# Designing a minibinder for a Streptomyces Aha1-like domain

The target is the Activator of Hsp90 ATPase homologue 1/2-like C-terminal domain-containing protein from Streptomyces.

Target sequence: MSGSIEQGTSQTHGNTHILHFLVRLPRRMEDVWAAVATPEGLGGWFTAVDVLEPRLDGAVALRDVGAGRVTAWDVDRVAEYTLGDGGRIRFHLERGGDDSCVLRFTHEFQGERESEAGWRARFEQLTARLESPRSPSGSAPQDLSGQEPVEPLPGQFT

Starting binder: MSEEEYFERYLRAFRAELIYIADKFGPDAAEKIYEFERKWYEESGDPEELDLFDRYMKGLIAFIRRRARR

The predicted pose of the binder on its target:
């Protein structure tokens, strides 16, 4: 059998939906943290990140999903993004062992959004990337490689 | 930090999430998530982890329901 993503549960309360998934990953918690809590990580399996200030109450903007604030931030354990129309997305990690991790995903949202099947497909992509023996050697011609940080946000956001 | 300490820290945050869910959506919503997680430990977890889960989560659902009546 494949390295399957554990099926979650879903609930509907009026127009609000709650999805929970548990994903067993063959990577240590700190590596999974990078996949869910950095622009490079999220961009590799989920969506491009226009802004991520990695701290509680930092700004966050996930392309095609929404923008808002970081509403929980505990390095290596919890990253939560509350995105207005994108709802609340929470990644909660638990160490499974030296080389494994359980990722708990919660998505609270209103209206029609990415379905349970759609999120399952995204987590299958995450799992495949983390299991791939394809080297993460990087240095491929990436647009950001060698770029200077020349377009900082002007002024102060808070 | 030991494996048990990591697990207990996870469960502390999980308890807080369940309380949030119960406050916002009612205690039945939190209990459904609790039951899903417990079933997952029964089916795919270490028996010692299930025992630790049960000990640490003892009384949470009762607390949530009592809190909801206030």
């Amino acid at each position: 059998m494949s390295g399957s993503i554990e099926q979650g549960t879903s609930q509907t309360h009026g127009n609000t939906h709650i999805l929970h998934f548990l994903v067993r990953l063959p990577r240590r918690m700190e590596d999974v943290w990078a996949a869910v809590a950095t622009p490079e990580g999220l961009g590799g399996w989920f969506t491009a990140v226009d802004v991520l200030e990695p701290r509680l109450d930092g700004a966050v903007a996930l392309r095609d999903v929404g923008a808002g604030r970081v509403t929980a931030w505990d390095v290596d354990r919890v990253a939560e993004y509350t995105l207005g129309d994108g709802g609340r997305i929470r990644f909660h990690l638990e160490r499974g062992g030296d080389d494994s991790c359980v990722l708990r995903f919660t998505h609270e949202f209103q209206g029609e959004r990415e379905s349970e099947a759609g999120w399952r497909a995204r987590f299958e992509q995450l799992t495949a990337r983390l299991e791939s023996p394809r080297s993460p050697s990087g240095s491929a011609p990436q647009d950001l490689s060698g770029q200077e940080p020349v377009e900082p946000l002007p002024g102060q956001f808070t | 930090m030991s494996e048990e300490e990591y697990f207990e820290r996870y469960l502390r945050a999980f308890r807080a999430e369940l309380i949030y869910i119960a406050d916002k959506f009612g205690p039945d919503a939190a209990e459904k998530i609790y039951e899903f997680e417990r079933k997952w430990y029964e089916e795919s977890g270490d028996p010692e982890e299930l025992d630790l889960f049960d000990r640490y989560m003892k009384g949470l659902i009762a607390f949530i329901r009592r809190r909801a009546r206030r």

All complexes here are computer models, and every binding outcome is predicted from them rather than measured.

## E to Y at position 17, I to M at position 33

Binder E17 forms salt bridges with target R88 and R90, while binder I33 packs against target H20. Together, the replacements yield a far looser predicted binder. No reliable pose emerges. Losing the salt bridges may matter, but the two effects cannot be separated.

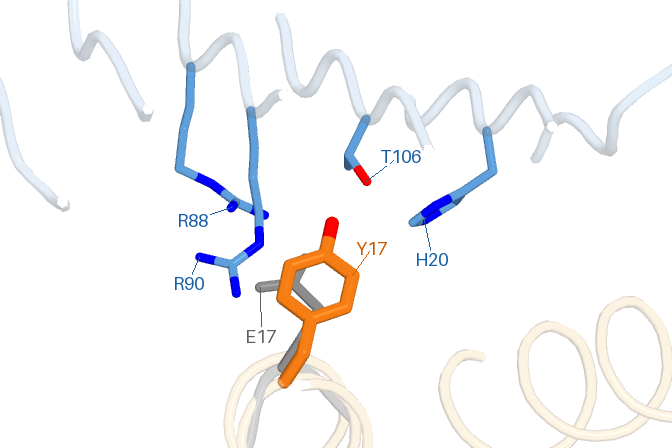
E to Y at position 17, overlaid on the earlier pose, with the old side chain gray, the new orange, and target H20, R88, R90 and T106 blue. In every panel, a dashed line is a polar contact in that particular model; the text follows the consensus of the predictions, so the two can differ.

## Y to R at position 20

Binder Y20 rests on target R88 and hydrogen-bonds to target E108. With arginine, modelled binding rises, and this mutant becomes the best design so far. R20 forms a salt bridge with E108, which may outweigh repulsion from R88. Binder E3 also gains salt bridges to target R77 and R95.

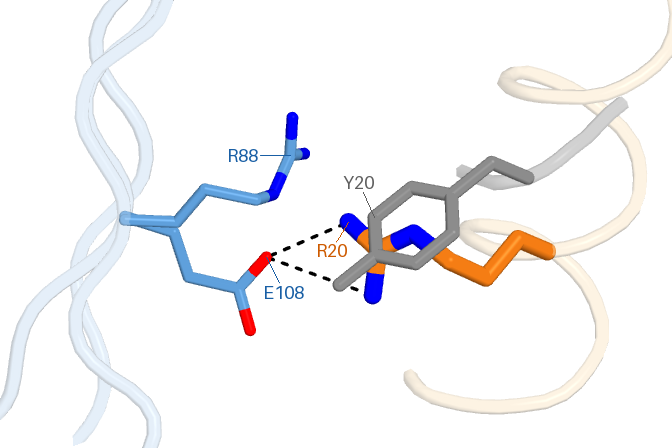
Y to R at position 20, with target R88 and E108.

## S to N at position 44

Binder S44 hydrogen-bonds to target R24 through both side chain and backbone. Following the replacement, the binder is predicted to bind more weakly, so serine stays. N44 only grazes R24, suggesting that the longer amide cannot reproduce serine's geometry.

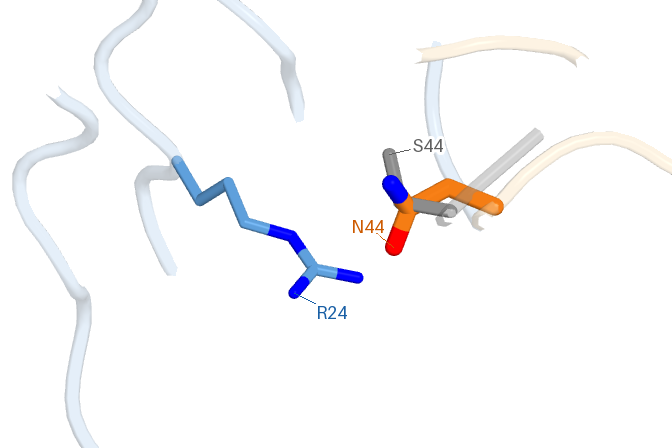
S to N at position 44, with target R24.

## E to K at position 3, K to Q at position 24, K to L at position 32

Binder E3 pairs with target R77 and R95, binder K24 with target E108, and binder K32 lies against target Q11. Modelled in complex, this mutant appears much weaker and is dropped. Its placement is uncertain. Reversing one paired charge and removing another could both contribute.

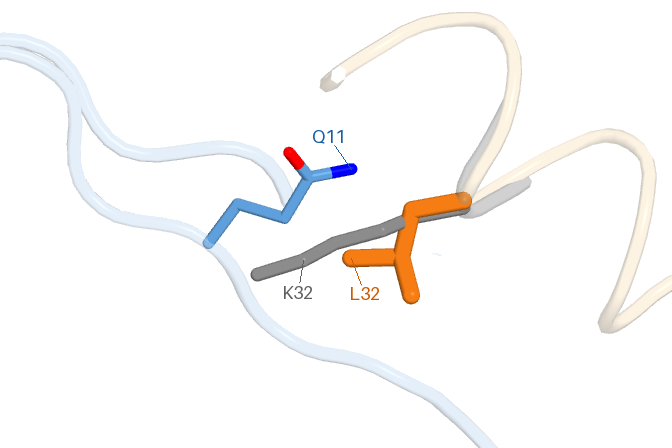
K to L at position 32, overlaid on the earlier pose, with target Q11.

## W to D at position 40

Binder W40 covers target Q7, L22, R24 and V102. The replacement seems to hurt predicted binding badly. D40 still touches L22 and forms salt bridges with target R24 and R104, but the binder shifts. The new charge pairs apparently cannot replace a broad aromatic surface.

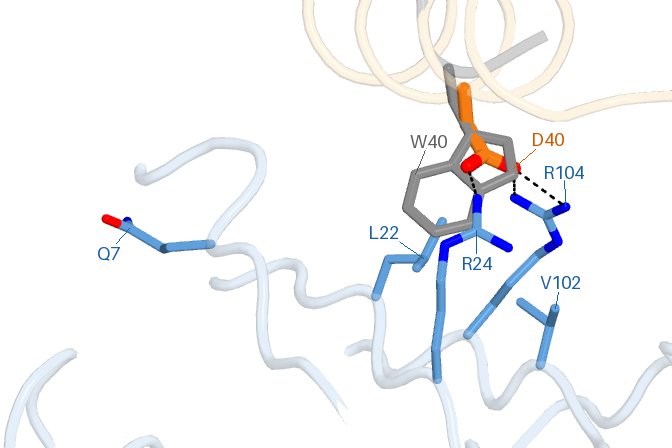
W to D at position 40, with target Q7, L22, R24, V102 and R104.

## F to L at position 25, K to E at position 32

Binder F25 nestles among target H13, T16, I18 and E108, and binder K32 meets target Q11. Predicted binding is sharply reduced. In a shifted pose, L25 keeps only H13, to which E32 now hydrogen-bonds. Lost ring packing is a plausible cause, though neither replacement is isolated.

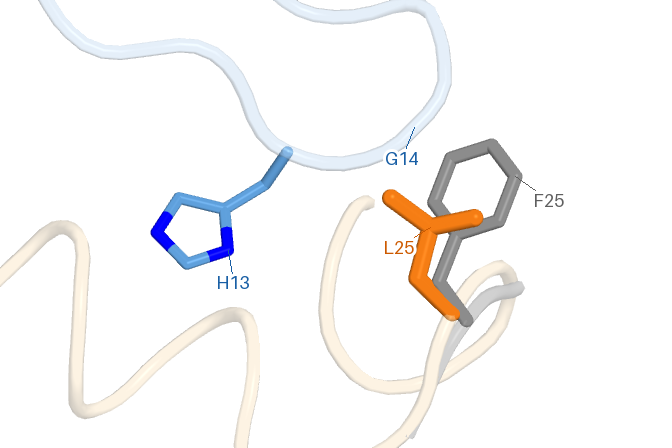
F to L at position 25, with the old binder overlaid on the new pose, near target H13 and G14.

## E to P at position 3, R to E at position 20

Binder E3 bridges to target R77 and R95, and binder R20 to target E108. These replacements yield a far looser predicted binder, with no dependable pose. Neither new residue can keep those pairings, and proline may also disturb the start of the first helix.

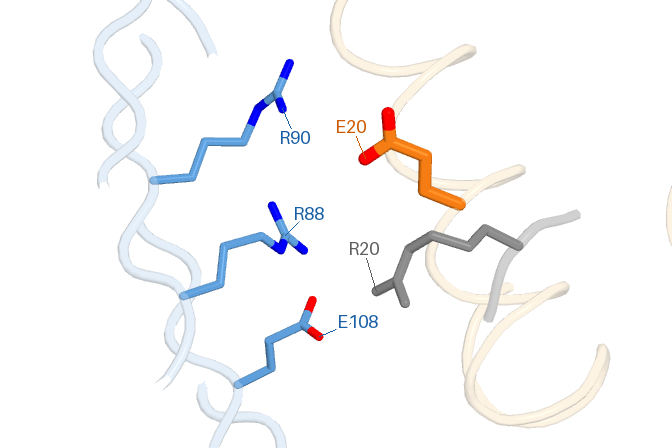
R to E at position 20, with target R88, R90 and E108.

## Y to T at position 6, F to Y at position 25

Binder Y6 leans on target R77, while binder F25 occupies the target's patch around I18. Modelled binding drops steeply. Y25 preserves the packing and adds a hydrogen bond to target E108, whereas T6 merely brushes target R95. This casts suspicion on threonine without clearing tyrosine.

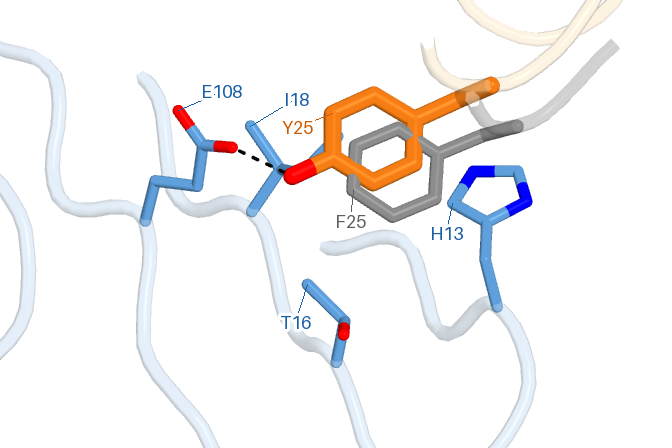
F to Y at position 25, with target H13, T16, I18 and E108.

## A to N at position 13

Binder A13 scarcely reaches target R90. Following the replacement, the binder is expected to bind much more weakly. N13 makes only glancing contact with target V78, R90 and H92, and binder E3 and R20 each lose a salt bridge. In this pose, the larger side chain may unsettle the helix's fit without finding a partner.

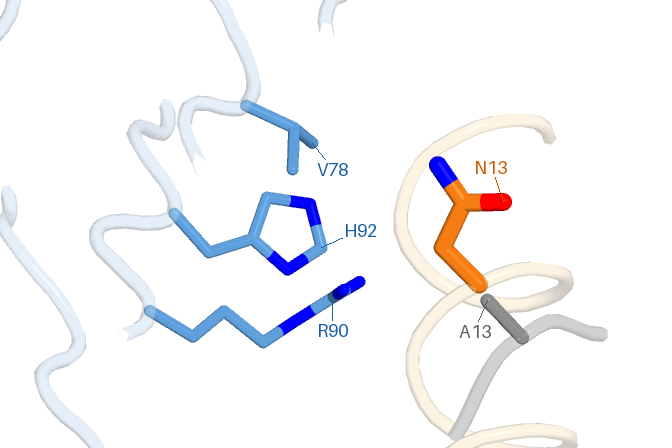
A to N at position 13, with target V78, R90 and H92.

## E to D at position 3

Binder E3 pairs with target R77 and R95 and also packs against R95. The modelled mutant appears a much weaker binder. D3 retains only the R95 salt bridge. Aspartate has the same charge but is one carbon shorter, so reach probably matters here.

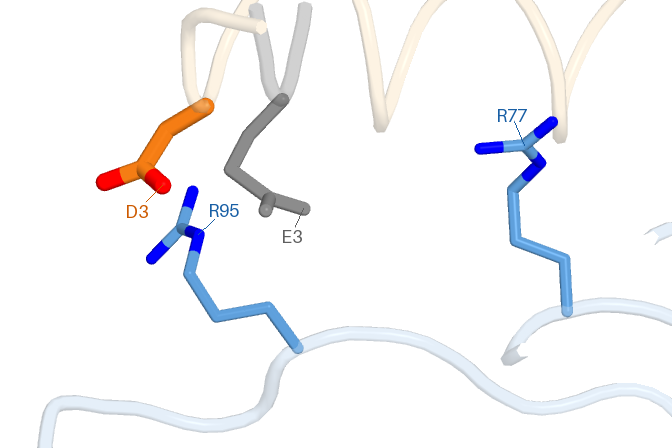
E to D at position 3, with target R77 and R95.

## Y to F at position 6

Binder Y6 lies against target R77. Removing its hydroxyl seems to hurt predicted binding greatly. F6 touches more of the target, namely M29, R77 and E94, although binder E3 loses its R77 salt bridge. The contacts do not readily explain so large a loss.

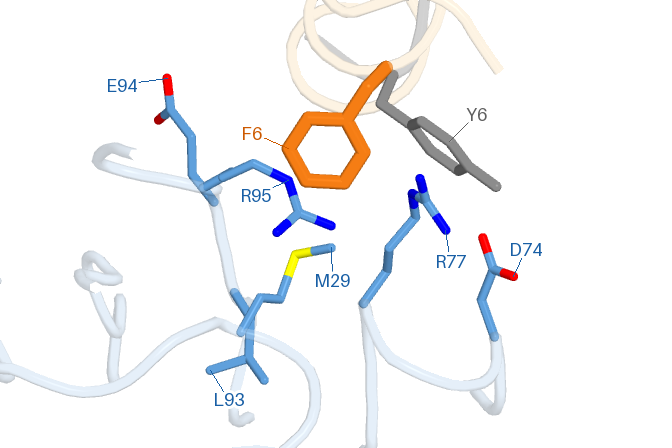
Y to F at position 6, with target residues including M29, R77 and E94.

## F to N at position 25

Binder F25 contacts target H13, T16, I18 and E108. Predicted binding is greatly reduced, and no trustworthy pose is found. This lone replacement suggests that a small polar amide cannot supply the packing of the phenyl ring.

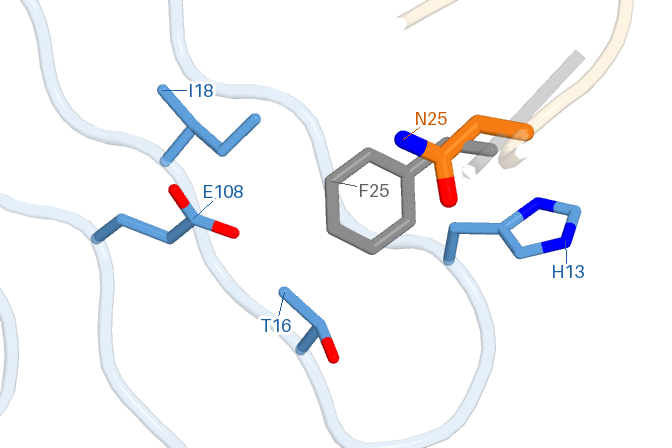
F to N at position 25, with target H13, T16, I18 and E108.

## F to S at position 14, A to E at position 16, K to E at position 32

On the binder, F14 grazes target H20, A16 has no lasting target contact, and K32 rests on target Q11. The replacements yield a tighter predicted binder, and all three enter the best design so far. S14 skims target H92, E16 remains free, and E32 stays on Q11.

The pose shifts: binder R9 settles against target R77, the backbone of binder A13 hydrogen-bonds to target R90, and binder R20 trades target E108 for E80. Binder E3 loses both salt bridges. The gain may come from this reseating, but no single replacement can be credited.

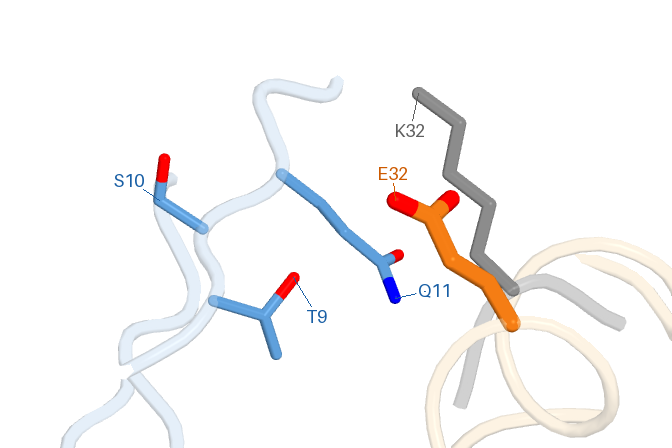
K to E at position 32, with target T9, S10 and Q11.

## R to S at position 9, R to A at position 20

Binder R9 pairs with target D74 and packs on target R77; binder R20 does likewise with target E80 and R88. Modelled binding drops, so both arginines stay. Neither short side chain holds a target contact, suggesting that length and charge are useful at one or both sites.

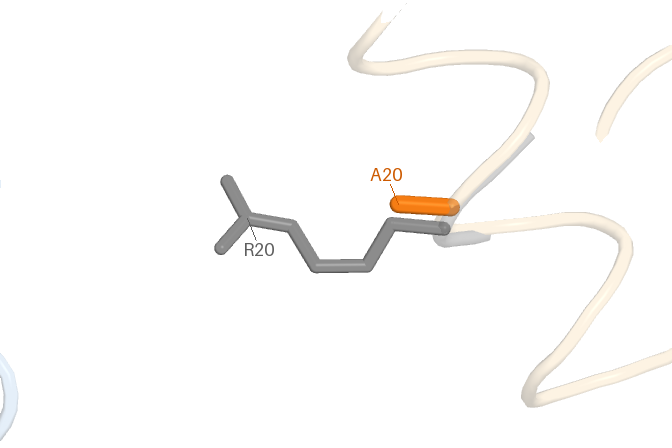
R to A at position 20, with the old binder overlaid on the new pose and no target residue near enough to draw.

## R to K at position 9, F to Q at position 25, S to Q at position 44

Binder R9 engages target D74 and R77, binder F25 covers the target's I18 patch, and binder S44 now just brushes target R24. This mutant is predicted to bind far more weakly. It docks differently: K9 keeps D74, Q44's backbone bonds to target R104, and Q25 only skims target residues 13 to 16. Losing the ring is again a likely, though not isolated, cause.

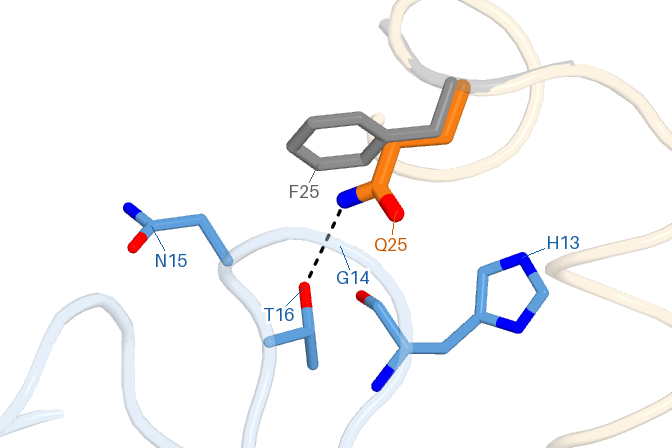
F to Q at position 25, with the old binder overlaid on the new pose, near target H13, G14, N15 and T16.

## A to N at position 13

Binder A13 now bonds to target R90 through its backbone. The modelled mutant appears no different as a binder, and alanine stays. N13 keeps that bond, hydrogen-bonds to target D74 and packs on target V78. The shifted pose seems to accommodate a replacement that was costly before.

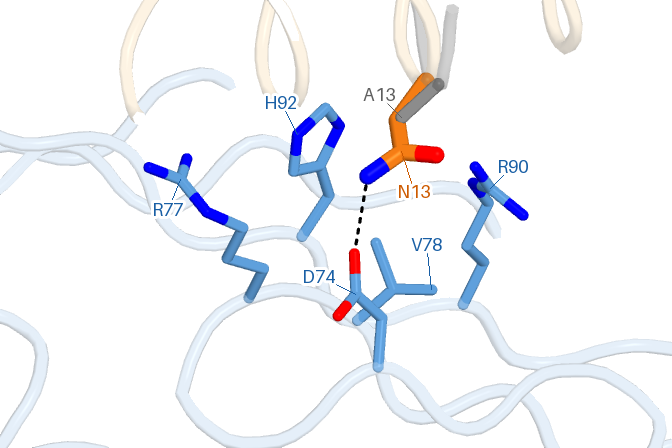
A to N at position 13, with target residues including D74, V78 and R90.

## Y to L at position 10, A to N at position 13

Binder Y10 packs against target H92, E94 and R104, hydrogen-bonding to the last two, while binder A13 has its backbone bond to target R90. The pair seems to help predicted binding, and both join the best design so far.

L10 touches only E94, while N13 contacts target D74, V78, R90 and now H92. Binder E3 regains target R95, and binder Y6 packs on target M29 and R95. Since asparagine alone was neutral, leucine makes the difference, alone or in partnership, perhaps by letting the helix settle closer.

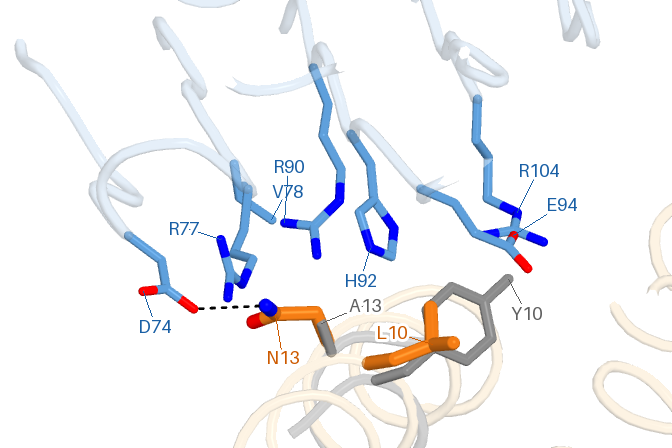
Y to L at position 10 and A to N at position 13, with target residues including D74, V78, H92, E94 and R104.

## R to Y at position 9, N to D at position 13

Binder R9 engages target D74, V75 and R77, and binder N13 contacts target D74, V78, R90 and H92. Predicted binding is sharply reduced, and the mutant is dropped. Y9 holds only R77, while D13 stays on V78 but puts a negative charge beside D74. Exchanging two of D74's partners for a repulsion probably explains the loss.

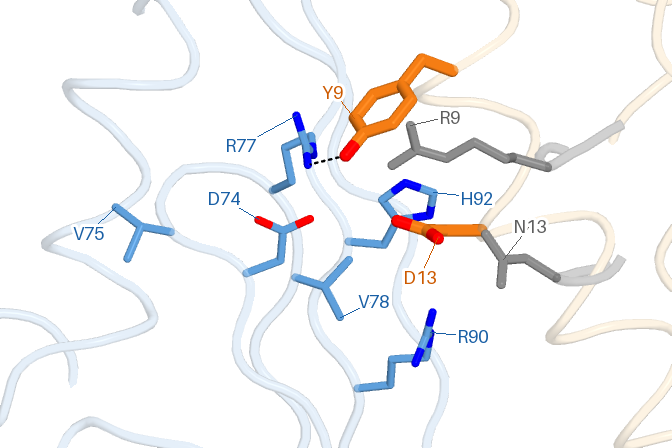
R to Y at position 9 and N to D at position 13, with target residues including D74, V75, R77 and V78.

## The final design

The best design overall carries L10, N13, S14, E16, R20 and E32. Its modelled interface is confident, and its predicted binding is far better than the starting binder's.

Final binder: MSEEEYFERLLRNSREELIRIADKFGPDAAEEIYEFERKWYEESGDPEELDLFDRYMKGLIAFIRRRARR

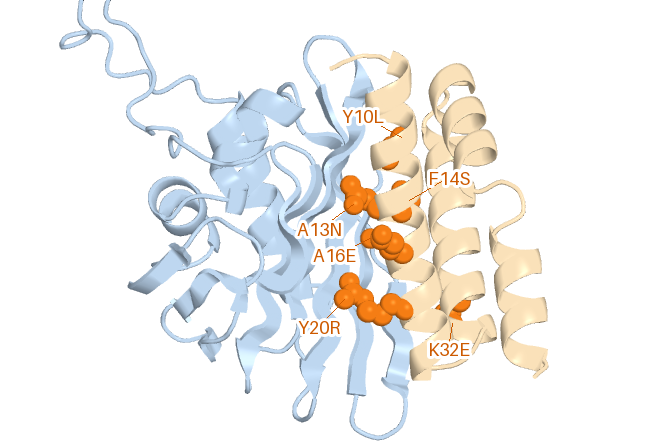
The final complex, with the target pale blue, the binder pale orange and the changed side chains as orange spheres.

## What this target wants from a binder

The predictions favor aromatic packing at two sites: binder F25 on target H13, T16 and I18, and binder W40 on target L22, R24 and V102. Binder I33, F36 and E37 complete this surface around target H20, though none was tested alone.

Along the first helix, the models favor long side chains with complementary charges: binder E3 for target R95, R9 for D74, E17 for R88 and R90, R20 for E80, and K24 for E108. They also favor tyrosine at binder position 6 and, in the final pose, leucine at 10 alongside a neutral asparagine at 13.

The predictions argue against small polar replacements for F25 or W40, shortening the paired charged side chains, and probably placing an acid beside target D74. More contacts need not mean better predicted binding, and a replacement that fares poorly in one pose may suit another.